Substitutions in a nanobody designed against a Bacillota nucleotidyltransferase domain-containing protein

The starting design was a 121-residue nanobody (VHH) modelled against a surface of this protein made largely of helices and loops. All structures and binding outcomes were computational predictions, and none was measured.

Target sequence: MAEISEKIINIIKDCIRDVQYYFPINRAVLYGSYAKGTYTDNSDIDVAFFFDIFKEMKRIEVKAFLFSLARKYKDICIETIVFDNSDLGKGHPFIKEIMDTGKEIYI

Starting nanobody: QVQLVESGGGLVQAGGSLRLSCAASGFITSNAAVHWYRQAPGKEREWVAAIALRDGDAHYADSVKGRFTISRDNAKNTVYLQMNSLKPEDTAVYYCNVHNRYSYRNYEDYWGQGTQVTVSS

Co-folded model of the target and the binder:
Amino acid sequence: MAEISEKIINIIKDCIRDVQYYFPINRAVLYGSYAKGTYTDNSDIDVAFFFDIFKEMKRIEVKAFLFSLARKYKDICIETIVFDNSDLGKGHPFIKEIMDTGKEIYI
Amino acid sequence: QVQLVESGGGLVQAGGSLRLSCAASGFITSNAAVHWYRQAPGKEREWVAAIALRDGDAHYADSVKGRFTISRDNAKNTVYLQMNSLKPEDTAVYYCNVHNRYSYRNYEDYWGQGTQVTVSS
């Protein structure tokens, strides 16, 4: 299994810190090929964010915000997806896959 | 403890301009961000804009892009919202919010009391 380099992990953590300047994050989860160890040099880095902000901001606004932040990391391609934290534990199939196969990122 | 005071609201004709200020007293970390929200009578609170105090990076809701500009003056502990080409639908109470982050899960949010903006047709 390919190990994720320390450099890539630190870039992911820096991106998460950038998000935290603006919002409290309930969870950030690395998923997809990087979490499974099947990535290649051309693979996107997939990060799922769980927020309690959707009473304050529309989902499309949060998505656009995260896209703008992630584009600052030009050496790697970070793909973001956002969820309402209240959707955890409701049996959504994609969220369950992310939580079952993903790796929560702490900084 | 941080206290926030919004100012600069008022009555203006459609097409006009206003500049709102959010002045902070107390400690603001370099990792803080300031948001502007607004709430019209009978409607949910709506996000408007945000700025990171560290580097001045700014973000806007689609409804205000190209018309509003958020800026900061860190020496004065003040954030501004320049509102141009105002429309009647911009009528609302405008609130500033400081998201003051200390660590990964240690943060504080502070809210001002709001300033009324009224745009007449």

Residues were numbered sequentially along each chain, not by an antibody scheme. Binder Ala33, His35, Ala50, Ala52, His59 and His99 surrounded target Tyr22, at the end of a helix. CDR3 lay along target Gln20, Pro24 and Ile107, while framework Tyr37, Arg45 and Trp47 covered target Glu56, Met57 and Phe65. Each mutant was made from, and compared with, the best design so far, termed the parent.

N31L with A33F, both in CDR1, was predicted to impair binding severely. Binder Asn31 had packed against target Tyr21 and Ala33 against target Tyr22, but the mutant could not be placed reliably. A phenyl ring may have been too large for the alanine's space, although the substitutions were not separated. The parent was retained.

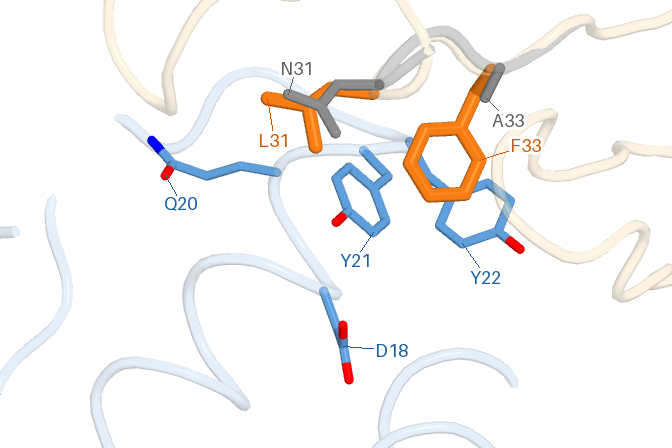
A33F and N31L, laid onto the parent's pose near target Tyr21 and Tyr22, with old side chains gray, new ones orange and target residues blue. The close-ups each come from a single predicted structure, whose polar contacts are dashed; some don't hold up in repeat predictions, and the text doesn't count them.

Binding after Y102L and D109K, both in CDR3, was predicted to improve. Position 102 made no lasting target contact with either residue. Binder Asp109 had made none either, whereas Lys109 packed against target Glu56 and formed a salt bridge with it. Removing a negative charge near this acidic loop residue plausibly contributed. The mutant became the parent.

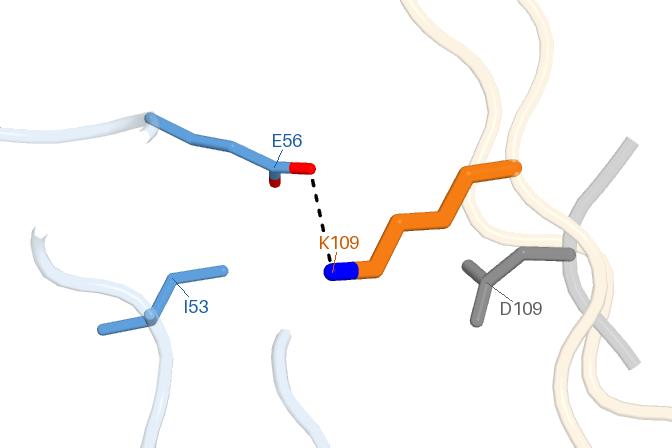
D109K with target Ile53 and Glu56.

After H35A and Y107S, the binder was expected to bind far more loosely. Binder His35 (CDR1) had hydrogen-bonded to the target Tyr22 backbone and packed against Tyr22 and Phe23. Binder Tyr107 (CDR3) had bonded to the target Gln20 backbone and covered Phe23 and Pro24. No credible pose emerged, perhaps because the short replacements could not reach these partners. Both were discarded.

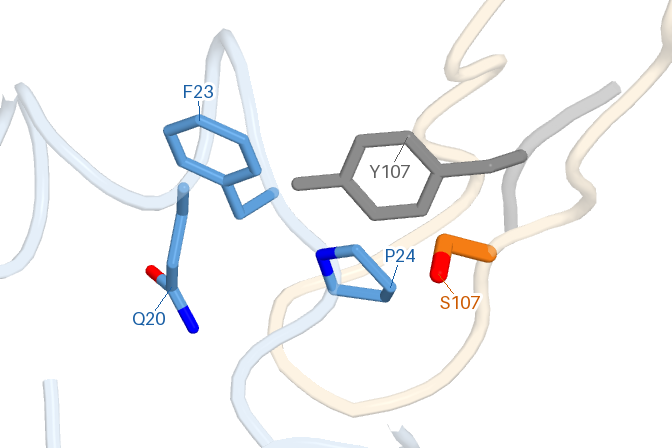
Y107S with target Gln20, Phe23 and Pro24.

With L102Y and K109Y, the mutant was predicted to match the parent, which was kept. Binder Tyr109 still packed against target Glu56 but formed no salt bridge, while binder Arg45 gained one with target Glu61. As this mutant differed from the starting design only at position 109, the earlier gain probably came from replacing aspartate and did not strictly require a positive charge.

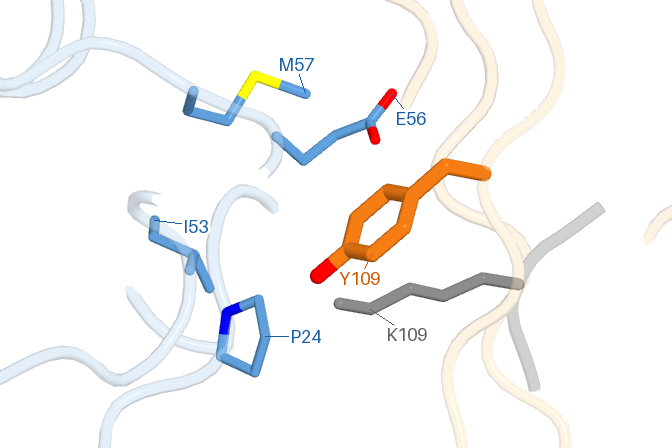
K109Y with target Pro24, Ile53, Glu56 and Met57.

When D57Y and Y104F were introduced, predicted affinity fell sharply. In CDR2, binder Tyr57 kept the backbone hydrogen bond to target Tyr22 but exchanged the aspartate's salt bridge to target Lys72 for packing. In CDR3, Phe104 touched target Gln20 and Ile107 as the tyrosine had, despite lacking its hydroxyl. These modest changes did not explain so large a loss, and the parent stood.

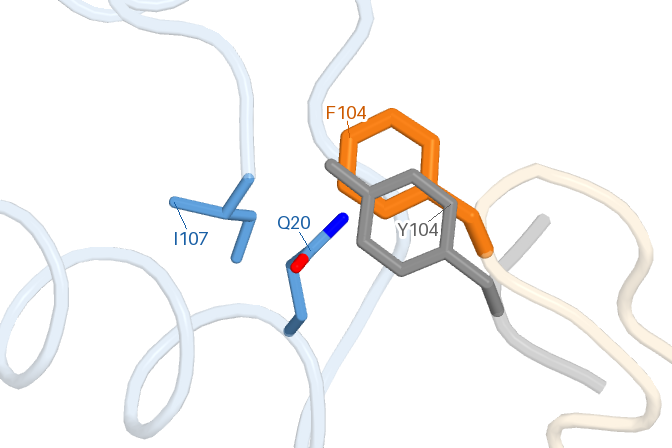
Y104F with target Gln20 and Ile107.

Binding was evaluated for D57F with Y104W, which was predicted to hurt it. Binder Phe57 kept its backbone bond but lost contact with target Lys72. Trp104 retained the earlier packing, reached target Ile16 and added a backbone hydrogen bond to Gln20, yet framework bonds to target Lys55 and Glu61 disappeared. An aromatic ring at 57 was a possible liability shared with the previous mutant. Neither substitution was kept.

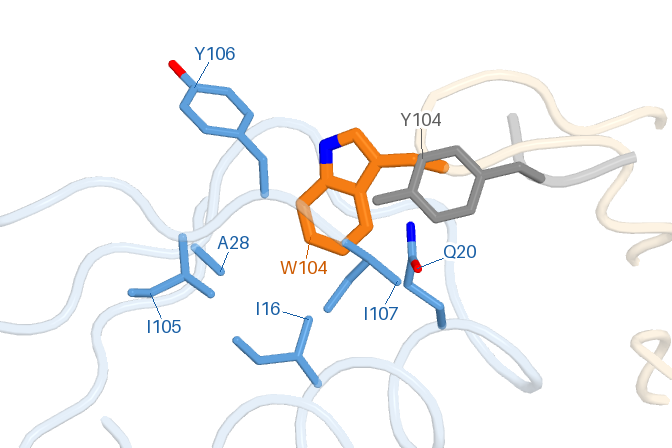
Y104W with target Ile16, Gln20 and Ile107.

A33M with I51Y was predicted to weaken binding greatly and was not carried forward. Binder Ala33 had packed against target Tyr22, which Ile51 (CDR2) only grazed, and the mutant gave no dependable complex. As with A33F, crowding beside Tyr22 was a plausible but unisolated cause.

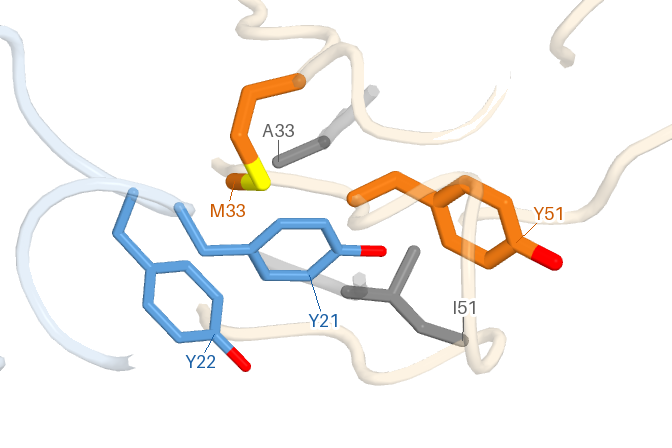
A33M and I51Y with target Tyr21 and Tyr22.

Binding after H99Y alone was predicted to improve. Binder His99 (CDR3) had hydrogen-bonded to the target Tyr22 backbone, whereas Tyr99 packed against target Pro24 and Ile53. The larger ring apparently suited this nonpolar patch well enough to outweigh the lost bond. Binder Ala33 and Arg105 also gained hydrogen bonds to the backbone of target Tyr21 and Asn26, respectively. This mutant became the parent.

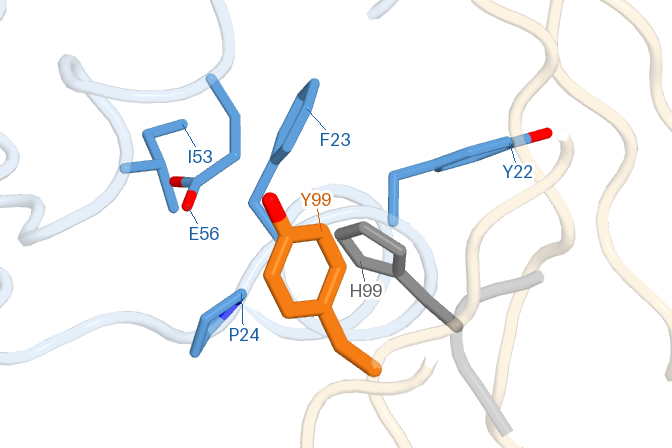
H99Y with target Tyr22, Phe23, Pro24, Ile53 and Glu56.

After A50D and Y99E, the binder was expected to bind much more weakly, and the parent was retained. Binder Ala50 (CDR2) had rested on target Tyr22, and Tyr99 on target Pro24 and Ile53. The mutant had no reliable pose, consistent with the cost of burying carboxylates against nonpolar surfaces.

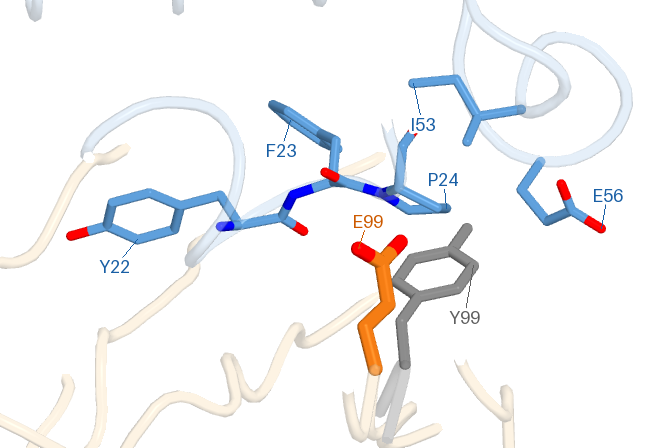
Y99E, laid onto the parent's pose, with target Phe23, Pro24 and Ile53.

With A58S and Y107W, the mutant was expected to bind about as well as the parent. Binder position 58 (CDR2) only brushed target Tyr22 with either residue, and Trp107 covered target Pro24 as the tyrosine had. Either aromatic ring thus seemed adequate against the proline. The parent was unchanged.

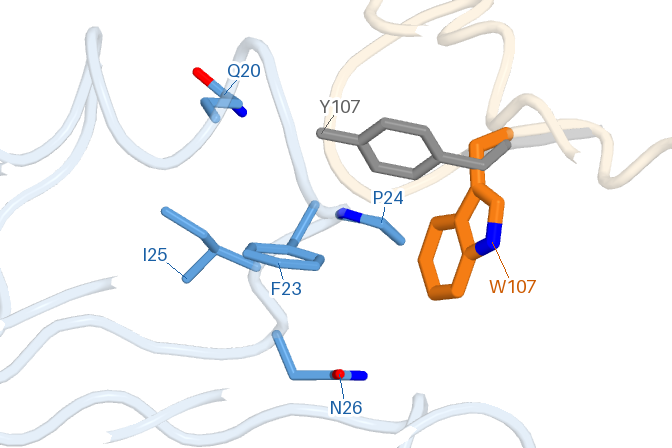
Y107W with target Gln20, Phe23 and Pro24.

When A52Y and Y104E were introduced, predicted affinity dropped steeply. Binder Ala52 (CDR2) had packed against target Tyr22, and Tyr104 against target Tyr106. The mutant could not be positioned with confidence. Excess bulk at 52, the exchange of a ring for a charge at 104, or both could have been responsible. The pair was discarded.

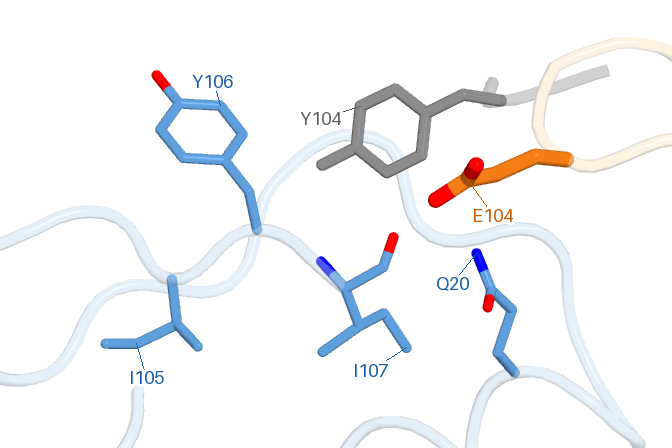
Y104E, laid onto the parent's pose, with target Gln20, Tyr106 and Ile107.

Binding was evaluated for Y99F with K109N, which was predicted to reduce it. The pose shifted, and binder Phe99 lay along target Tyr21 to Pro24, no longer touching Ile53. Binder Asn109 hydrogen-bonded to target Glu56 in place of the salt bridge, and binder Tyr37 lost its packing there. The missing hydroxyl and the shorter, neutral side chain could each have contributed. The parent was kept.

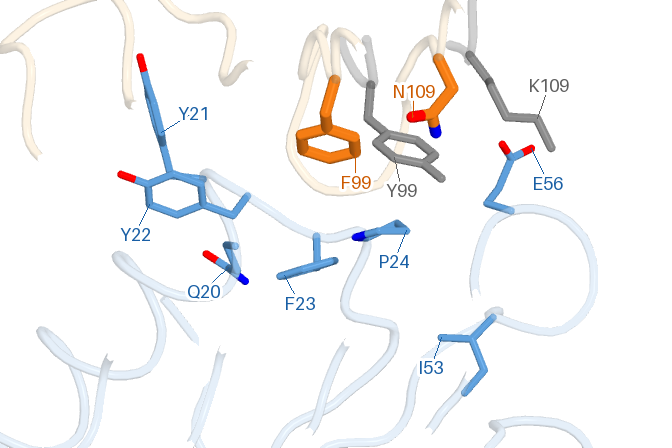
Y99F and K109N with target Tyr21 to Pro24, Ile53 and Glu56.

D57G with R105K was predicted to improve binding. Binder Gly57 gave up the aspartate's side-chain hydrogen bond to target Tyr22 but kept the backbone one. In CDR3, Lys105 preserved the bond to the target Asn26 backbone, while losing both the arginine's salt bridge to target Glu104 and its proximity to the like-charged target Arg27. Reduced repulsion or a more flexible CDR2 may have helped, and binder Tyr99 gained packing against target Phe23. Both substitutions entered the parent.

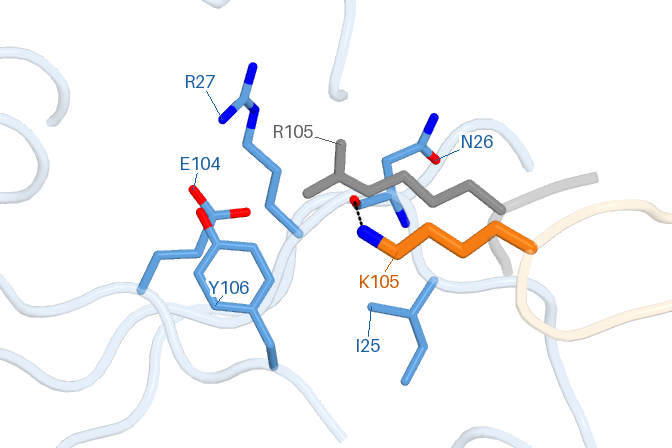
R105K with target Asn26, Arg27 and Glu104.

Binding after R54L and K109N was predicted to deteriorate markedly. Binder Leu54 (CDR2) packed against target Tyr21 as the arginine had. Binder Asn109, however, scarcely reached target Glu56, losing the lysine's salt bridge and its hydrogen bond to the target Asp52 backbone. Both mutants carrying K109N had fared poorly, suggesting that asparagine was too short, though it was never tested alone. The parent stood.

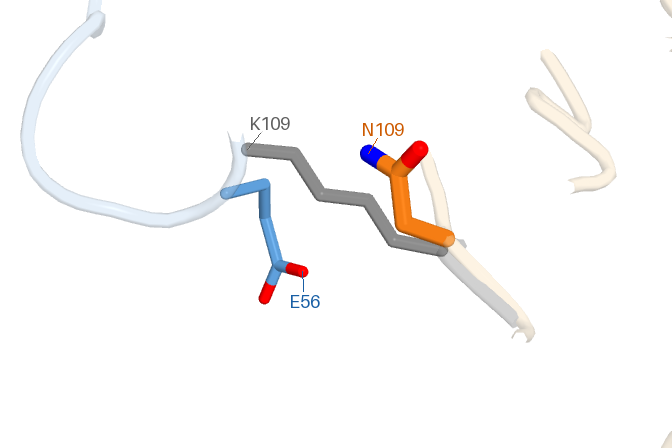
K109N with target Glu56, the parent being laid onto the mutant's pose.

After A58L and Y104L, the binder was expected to bind far less tightly. Binder Leu58 made no persistent contact. Tyr104 had packed against target Ile107 and hydrogen-bonded to its backbone and to target Gln20, whereas Leu104 only skimmed both residues. Binder Lys105 also lost its bond to target Asn26, suggesting that this stretch of CDR3 had loosened. Neither substitution was retained.

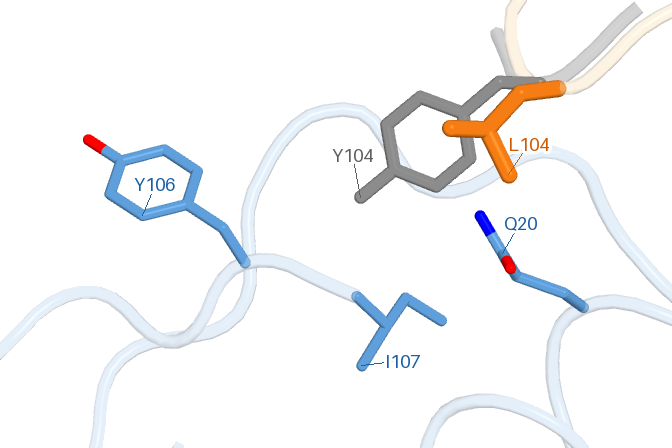
Y104L with target Gln20, Tyr106 and Ile107.

With A32P and H35T, the parent was predicted to be much the better binder and was kept. Binder position 32 (CDR1) remained marginal to target Tyr21, but Thr35 lost the histidine's bond to the target Tyr22 backbone and its packing against Phe23. Framework bonds to target Lys55, Glu56 and Lys58 were also lost. Threonine, like alanine earlier, was probably too short, although proline may also have distorted the loop.

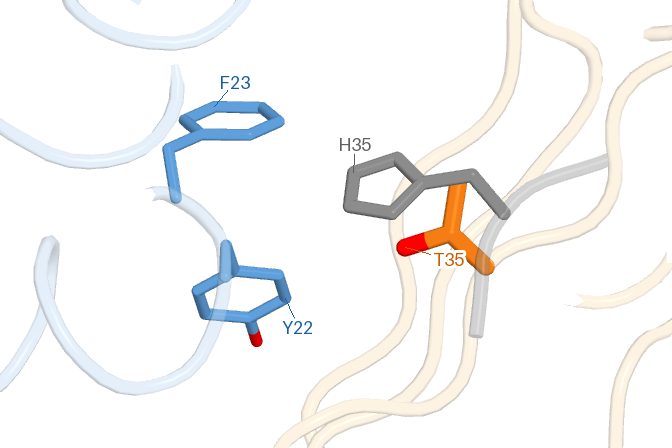
H35T with target Tyr22 and Phe23.

When Y104H was introduced alone, predicted affinity held. Binder His104 kept the backbone hydrogen bond to target Gln20 and the packing against target Ile107, losing the bond to the Ile107 backbone. That bond therefore appeared dispensable when a polar aromatic ring remained. With no gain, the parent was retained.

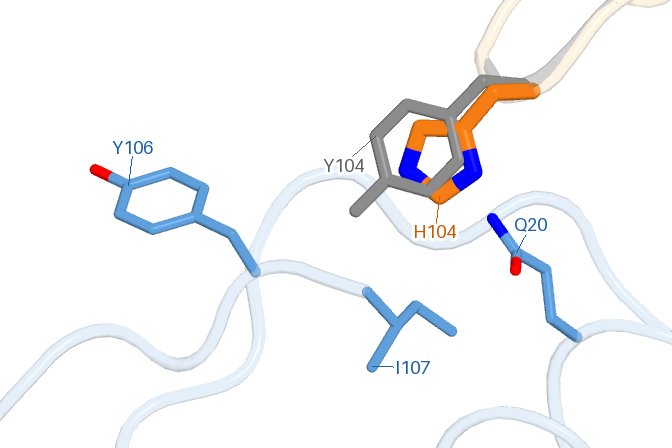
Y104H with target Gln20, Tyr106 and Ile107.

Binding was evaluated for Y99N with Y104D, which was predicted to hurt it substantially. Binder Asn99 hydrogen-bonded to the target Tyr22 backbone but gave up the packing against Phe23, Pro24 and Ile53. Asp104 lost target Ile107 and made only slight contact with Gln20. Small polar side chains apparently could not replace the surface covered by these rings, and the pair was discarded.

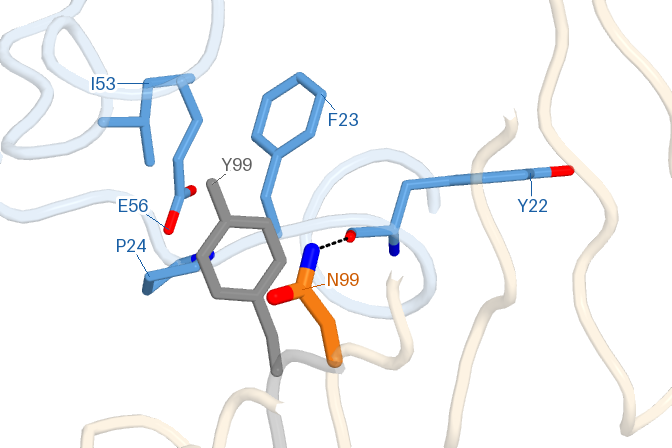
Y99N with target Tyr22, Phe23, Pro24, Ile53 and Glu56.

The best design overall carried D57G, H99Y, Y102L, R105K and D109K. It had a confidently modelled interface and was predicted to bind far better than the starting design.

Final nanobody: QVQLVESGGGLVQAGGSLRLSCAASGFITSNAAVHWYRQAPGKEREWVAAIALRDGGAHYADSVKGRFTISRDNAKNTVYLQMNSLKPEDTAVYYCNVYNRLSYKNYEKYWGQGTQVTVSS

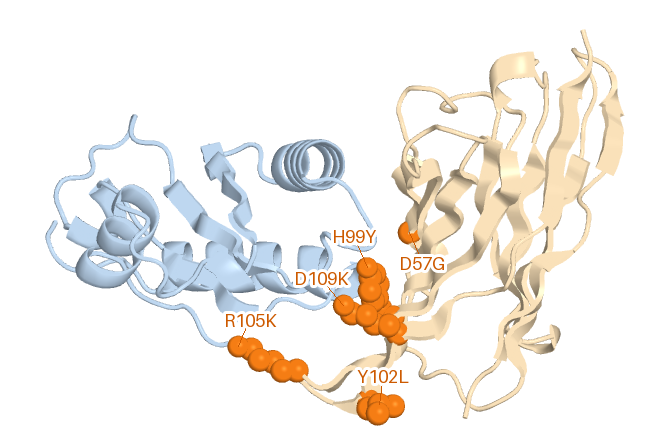
The final complex, with the target pale blue, the binder pale orange and side chains differing from the start shown as orange spheres.

The predictions favored a close fit around target Tyr22 and Phe23, with small binder residues at 33, 50 and 52, His35 bonding to the target backbone, and Gly57 contributing through its own backbone. They favored aromatic rings in CDR3: tyrosine at 99 against target Phe23, Pro24 and Ile53, tyrosine or histidine at 104 against target Gln20 and Ile107, and tyrosine or tryptophan at 107 against target Pro24. Binder position 109 suited a side chain long enough to reach target Glu56, either lysine or tyrosine, and Lys105 bonded to the target Asn26 backbone. Framework Tyr37, Glu44, Arg45, Trp47 and Trp111, never varied, covered the target from Lys55 to Phe65.

The predictions disfavored bulk at binder positions 33, 52 and 57, shortening at 35 or 107, acidic or small polar residues at 50 and 99, non-aromatic residues at 104, and aspartate or asparagine at 109. Most of these preferences came from paired substitutions and remained inferences, with H99Y and Y104H the only substitutions made singly.